# A helical minibinder against TsaE

The starting design was a 91-residue minibinder that laid two helices against the tRNA threonylcarbamoyladenosine biosynthesis protein TsaE from Sphingomonas endophytica. All structures and binding effects described here were computed, not measured.

Target: MRGERRLVDAAATEAAGAQLAASLRAGDVVTLSGDLGAGKTSFARGVLAALGLAEEAPSPTFAIVQPYEPPEVRLDVLHIDLYRLDDPAEVEELGLDEARHDAALLVEWPERAGPGYWPDALALHIAIEQDGARRLTWAAPDAWDGRWPR

Starting design: QALADFFERIRRMLALAARRSRGRGASSEEAEDRAFYFVAFILYFLRRFRRRAAGSGSLTREELERLDAAIEAVEALMEALERRRARRSSQ

Computed backbone of the complex, before any changes:
Amino acid sequence: MRGERRLVDAAATEAAGAQLAASLRAGDVVTLSGDLGAGKTSFARGVLAALGLAEEAPSPTFAIVQPYEPPEVRLDVLHIDLYRLDDPAEVEELGLDEARHDAALLVEWPERAGPGYWPDALALHIAIEQDGARRLTWAAPDAWDGRWPR
Amino acid sequence: QALADFFERIRRMLALAARRSRGRGASSEEAEDRAFYFVAFILYFLRRFRRRAAGSGSLTREELERLDAAIEAVEALMEALERRRARRSSQ
Repeated sequence: MRGERRLVDAAATEAAGAQLAASLRAGDVVTLSGDLGAGKTSFARGVLAALGLAEEAPSPTFAIVQPYEPPEVRLDVLHIDLYRLDDPAEVEELGLDEARHDAALLVEWPERAGPGYWPDALALHIAIEQDGARRLTWAAPDAWDGRWPR
Repeated sequence: QALADFFERIRRMLALAARRSRGRGASSEEAEDRAFYFVAFILYFLRRFRRRAAGSGSLTREELERLDAAIEAVEALMEALERRRARRSSQ
């Protein structure tokens, strides 16, 4: 299922993340693509806040992987930024295939893993429109029917 | 066998961390922060494996002791990294 939604401001971007959080489960992969500054981290913050995170989530660009688990959040989430990885083989070294048995993966810059790395992922893209608003577009696999969009 | 496979993954993750700490243009503060957060992820991975091993009975008592020692060593490493980061704040 493909679709799109206009996000008028940062609060709308965070709210879209909060809506995703309501359907998120361990084992899910959600990928976030888009240019620097498009709102990928704002979306991820919306997800984490809706899962119960009290403090603002730092960007994982330098850490590569930021784990979140109870009691901070009600569902294990790995917030991942692949920007600094140049080689898809380095993504394998992170052990994400094993980690997703117990956590949802929220992946920024998924293109660094190569095409089709997570064929079952909800693939989200955020683009900046001419007026400064954002355009959220998605490709949802069958496993996401009834879960996104909501 | 399961423990050996698991530690090989940990070695590969540590090798990745070492490659990242040598990145050009990174400040000393950025390198320390990267190390801290990457060690935090390794610790998360170790603790999840420990929980699964306790529930499944897949490791011997000796193997569980070795895993617990590894967890303690990584916890000590995190404390050392935190002390270095805290010294930056006080300066």

Helix 1 rested on the target's E90–E98 stretch, pairing arginines with glutamates. Helix 2 ran its aromatic side chains along target F62–P67, then met target E69, D76 and D102 with more arginines. Each round mutated the current lead, initially this design, and was judged against it.

## Round 1: L16→A, R20→K, F38→I

Binder L16 lay against target E90 and L94, R20 touched L85 and paired with E90, and F38 covered I64. Predicted affinity was much lower, with no reliable pose. Shrinking two hydrophobic side chains may have hollowed out the interface, though the lysine could also have contributed.

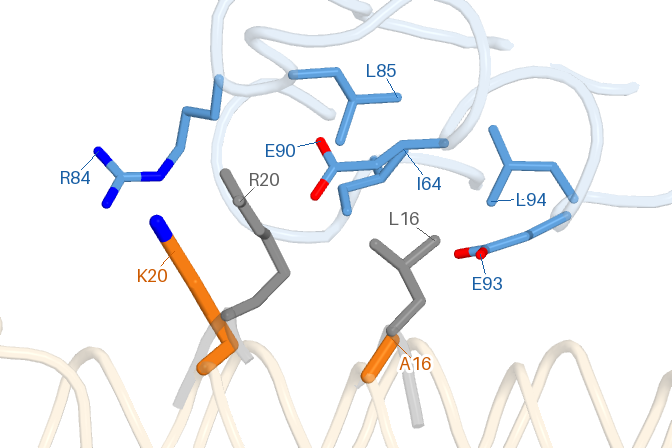
R20→K and L16→A overlaid on the earlier pose near target I64, L85, E90 and L94, with old side chains gray, new ones orange and target residues blue. Each close-up shows one of several predicted models, with close polar atoms joined by dashes; the text goes by what most predictions agree on, which may be fewer bonds.

## Round 2: R9→N, F41→I, Y44→D

Binder R9 paired with target E98 and hydrogen-bonded to the E92 backbone, while F41 sat on V65. Binder Y44 covered target P67, E69 and L78 and hydrogen-bonded to D76. The variant's predicted affinity was far lower, and its placement uncertain. One plausible cause was trading a broad ring for a carboxylate beside acidic target residues.

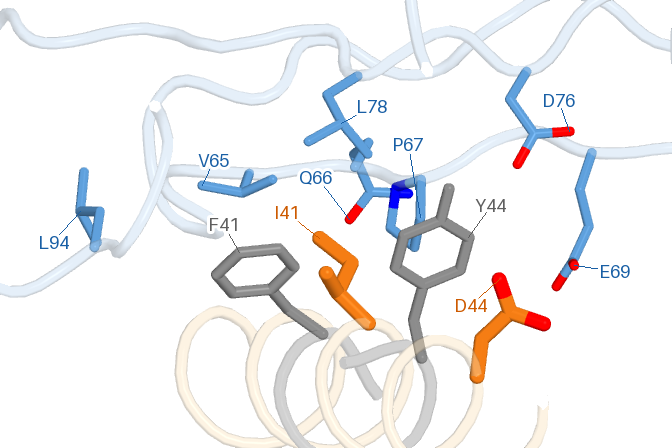
Y44→D and F41→I superimposed on the earlier pose, with target V65, P67, E69, D76 and L78.

## Round 3: E30→P

Binder E30 only grazed target F62. Proline gave lower predicted affinity. It made no steady contact, and although binder E29 reached target F62, R34 left that residue and R20 lost its salt bridge to target E90. Proline, lacking a backbone NH, probably disturbed helix 2.

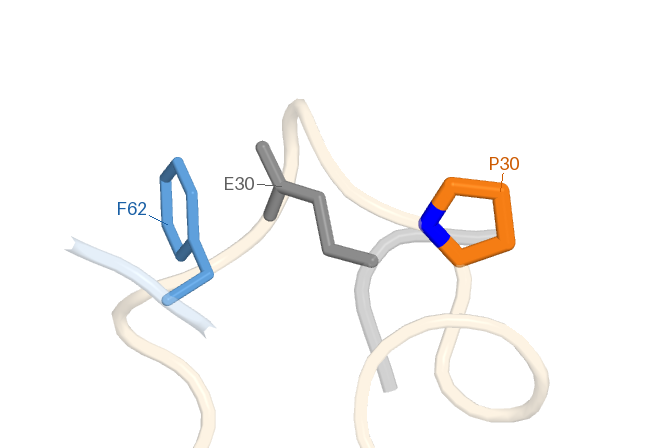
E30→P beside target F62.

## Round 4: M13→F, Y37→K

Binder M13 brushed target E93 and L94, and Y37 rested on A63 and Q66. Together the mutations left predicted affinity much lower, without a credible binding mode. Lysine may have been a poor substitute for a flat ring, or phenylalanine may have crowded position 13.

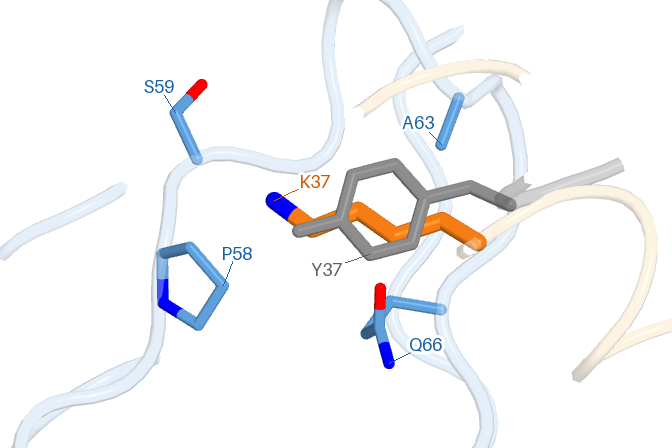
Y37→K near target P58, S59, A63 and Q66.

## Round 5: R12→I, E30→Y, R52→M

Binder R12 and E30 made glancing contact with target E93 and F62, respectively, while R52 paired with D102. Predicted affinity came out far lower, and no pose could be trusted. Removing two positive charges facing an acidic surface was a likely, though unisolated, cause.

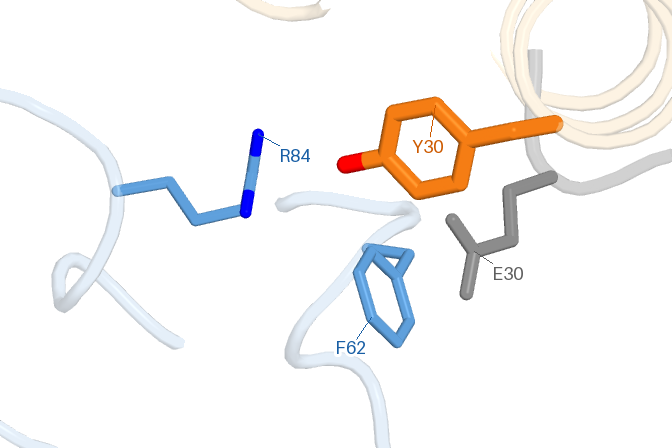
E30→Y laid onto the earlier pose near target F62 and R84.

## Round 6: R9→S, F45→L, R48→Y

Binder R9 paired with target E98, F45 covered G95, E98 and A99, and R48 bridged D76 and D102. The combination had much lower predicted affinity and no dependable pose. Again two arginines had gone, and losing R48's reach across the aspartates may have been especially costly. The starting design remained the current lead.

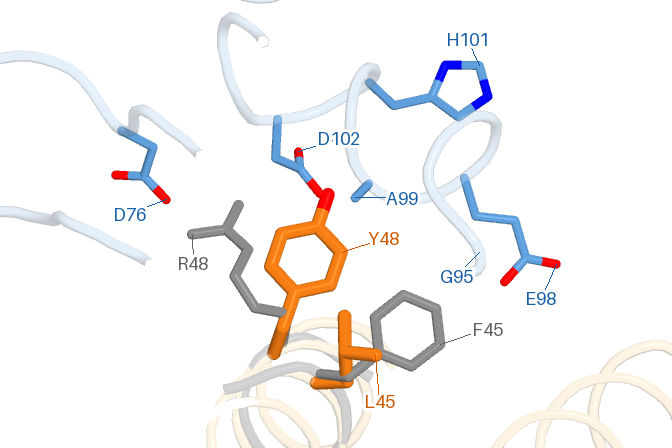
R48→Y and F45→L overlaid on the earlier pose, with target D76, E98, A99 and D102.

## Round 7: R20→V, F41→H

Binder R20 touched target L85 and paired with E90, and F41 lay on V65. Predicted affinity was higher, making this variant the current lead. Binder V20 settled against target I64 and R84, while H41 kept the V65 contact and hydrogen-bonded to the L94 backbone. Valine probably suited the greasy I64 better, and histidine offered a ring that could also satisfy a backbone polar group. Either might have supplied the gain.

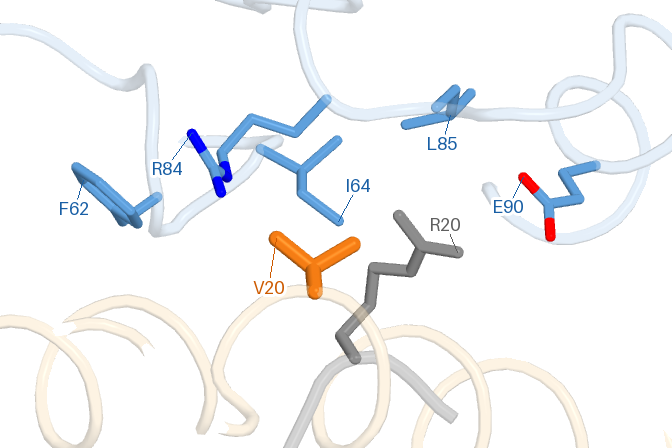
R20→V among target F62, I64, R84, L85 and E90.

## Round 8: Q1→M, E30→Q, Y44→W

Binder Q1 and E30 had no steady contacts, whereas Y44 touched target P67, E69 and L78 and hydrogen-bonded to D76. This set brought higher predicted affinity and was carried forward. Binder W44 kept the hydrogen bond and spread from target P67 and L78 to A99, D102 and A103. M1 just reached target E98, and Q30 stayed clear. The larger indole seemed the likeliest contributor, although removing a negative charge could also have helped.

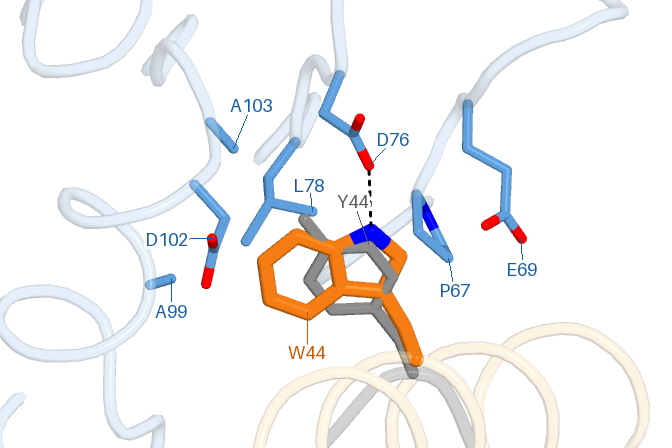
Y44→W amid target P67, D76, L78, A99, D102 and A103.

## Round 9: A40→S

Binder A40 sat against target P67. With serine, predicted affinity was lower. That contact became marginal, and binder Y37 lost touch with target P58. A methyl group presumably suited the nonpolar proline ring, and the helix itself, better than a hydroxyl did.

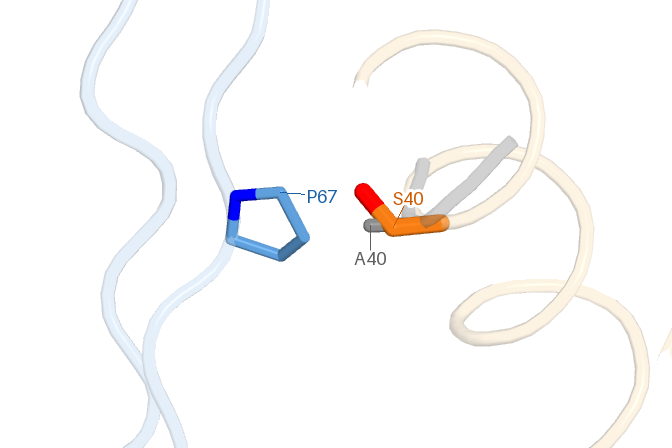
A40→S next to target P67.

## Round 10: R24→Y, R34→Q, F49→P

Binder R24 lay against the like-charged target R84, R34 touched F62, and F49 had no steady partner. The result was lower predicted affinity. Yet binder Y24 packed on target F62 and R84 and hydrogen-bonded to the F62 backbone, while Q34 retained its F62 contact. These contacts did not explain the loss. Proline within helix 2 was a reasonable suspect, particularly as binder F45 slipped off target A99.

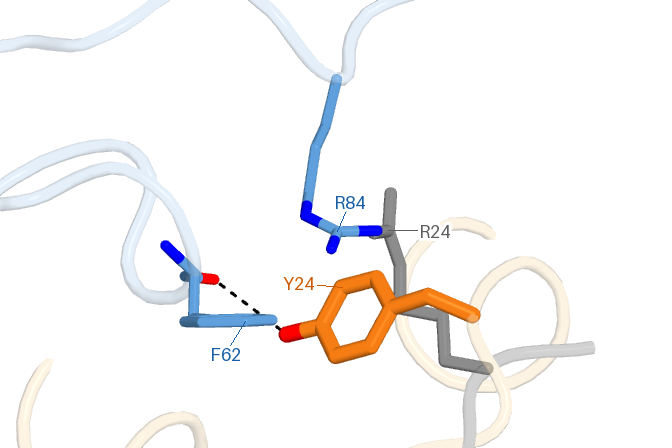
R24→Y beside target F62 and R84.

## Round 11: R9→M, L16→I

Binder R9 touched target G95 and paired with E98, and L16 lay across L85, E90 and L94. Predicted affinity was essentially unchanged, so the current lead stood. Binder M9 packed against target E98, and I16 against E90, E93 and L94. Unless opposing effects cancelled, nonpolar contact could replace that salt bridge, and either isomer served at position 16.

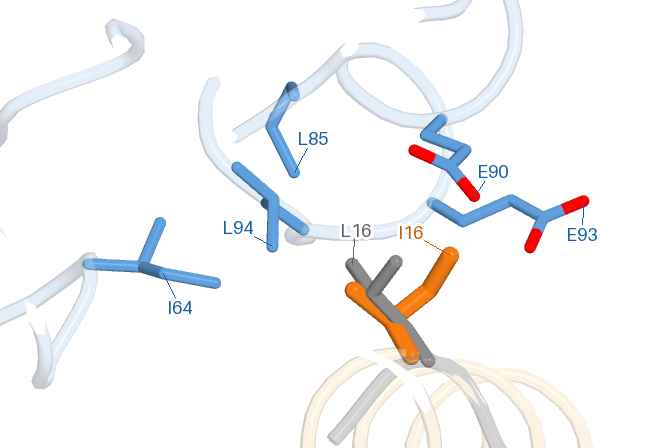
L16→I near target L85, E90, E93 and L94.

## Round 12: M13→L, Y37→W, F45→L

Binder M13 touched target L94, Y37 covered P58, A63 and Q66, and F45 met G95 and A99. Higher predicted affinity made this the current lead. Binder L13 stayed on target L94, W37 exchanged P58 for P67, and L45 rested on E98 and A99. Tryptophan may have covered the strand better, though its share could not be separated. Leucine at 45 was evidently acceptable here, suggesting that round 6 had suffered from its other mutations.

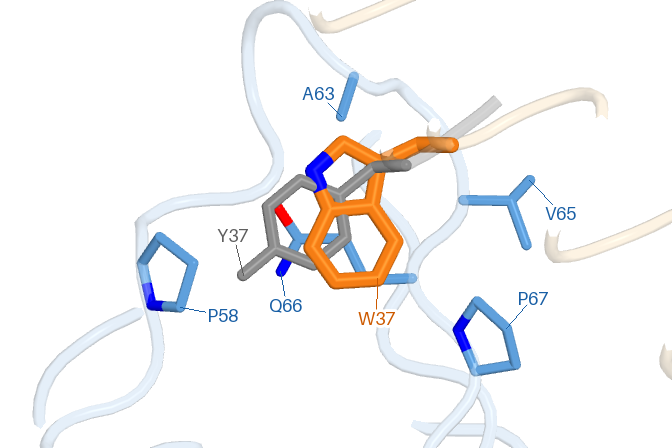
Y37→W along target P58, A63, V65, Q66 and P67.

## Round 13: R34→F, A40→E, W44→E

Binder R34 hydrogen-bonded to the target's F62 backbone and touched A63 and I64. A40 met target P67, and W44 spanned the surface from P67 and L78 to A103. Predicted affinity was far lower, with no convincing pose. Echoing round 2, the variant replaced a ring with negative charge near target E69, D76 and D102, probably combining lost packing with repulsion.

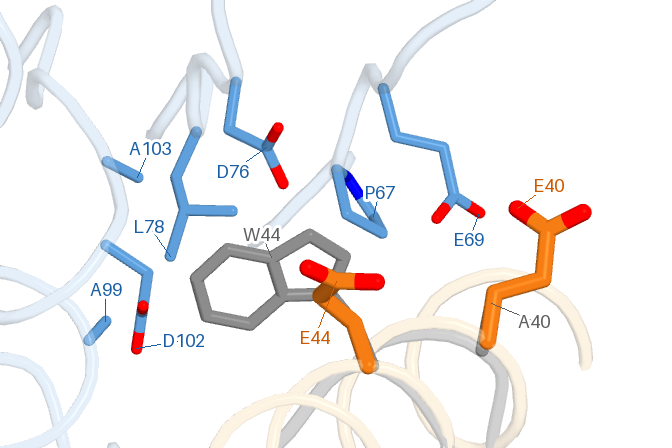
W44→E and A40→E laid onto the earlier pose near target P67, E69, D76, L78 and D102.

## Round 14: V20→N, Q30→Y, W44→T

Binder V20 skimmed target I64, Q30 touched F62, and W44 held its broad patch around L78. These mutations yielded lower predicted affinity. Binder N20 packed on target I64 and hydrogen-bonded to E90, and Y30 remained on F62, but T44 reached only P67. Binder R48 and R51 lost salt bridges to target E69 and D102, respectively. Threonine was probably too small, although the pose survived, unlike in the variants with an acid here.

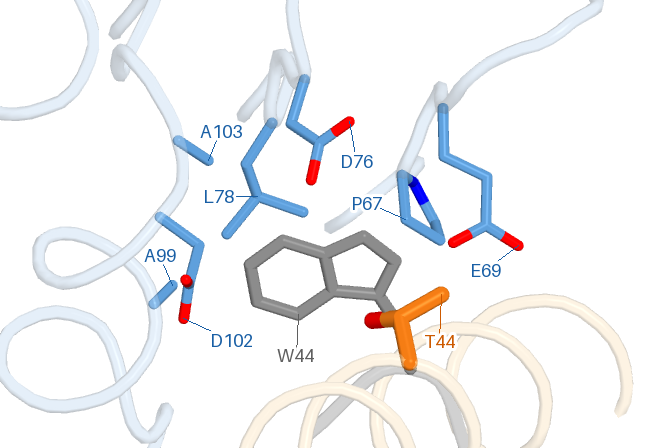
W44→T facing target P67, D76, L78, A99, D102 and A103.

## Round 15: R9→L

By now binder R9 made only slight contact with target D97 and E98. Predicted affinity was higher with leucine, which was kept. It packed against target G95 and E98. With the arginine's salt bridge already gone, a compact hydrophobic side chain probably made better use of the surface exposed at the glycine.

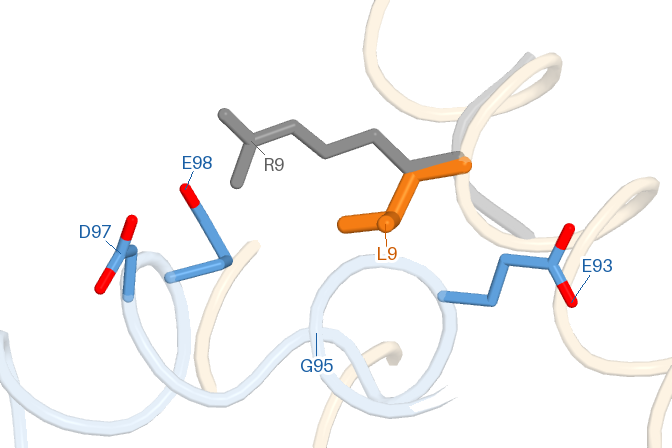
R9→L near target E93, G95, D97 and E98.

## The final design

The best design combined the mutations of rounds 7, 8, 12 and 15. Its predicted affinity was much higher than the starting design's, and its interface was modelled with confidence.

Final design: MALADFFELIRRLLALAARVSRGRGASSEQAEDRAFWFVAHILWLLRRFRRRAAGSGSLTREELERLDAAIEAVEALMEALERRRARRSSQ

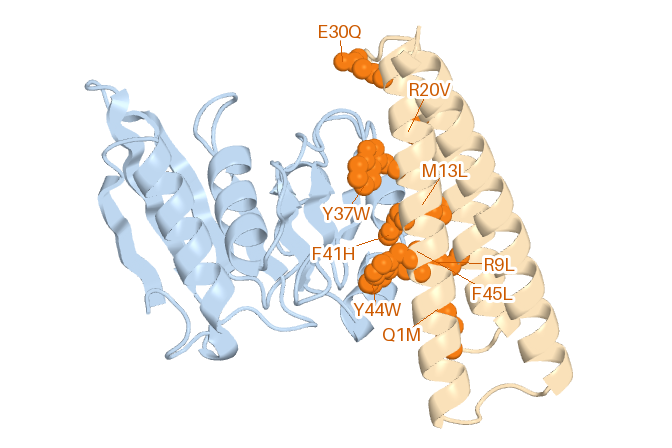
The final complex, with the target pale blue, the binder pale orange and side chains differing from the start as orange spheres.

## What TsaE wants from a binder

The predictions favored a largely hydrophobic center. On the binder's helix 1, that meant leucines at 9, 13 and 16 along the target's E90–E98 stretch, with V20 against target I64. On helix 2, it meant W37 over target A63, Q66 and P67, F38 on I64 and L94, a small nonpolar A40 against P67, and L45 on E98 and A99. Binder H41 and W44 combined ring packing with hydrogen bonds, to the target's L94 backbone and D76 respectively.

Around that center, the favored designs kept binder arginines 48, 51 and 52 facing the target's acidic E69, D76, E98 and D102, whereas position 9 did better without its arginine. The predictions argued against proline in helix 2, serine at 40, small or acidic residues at 44, and stripping arginines from the acidic rim. Only the mutations at 9, 30 and 40 were ever tested singly, so the other preferences remained inferences from combinations.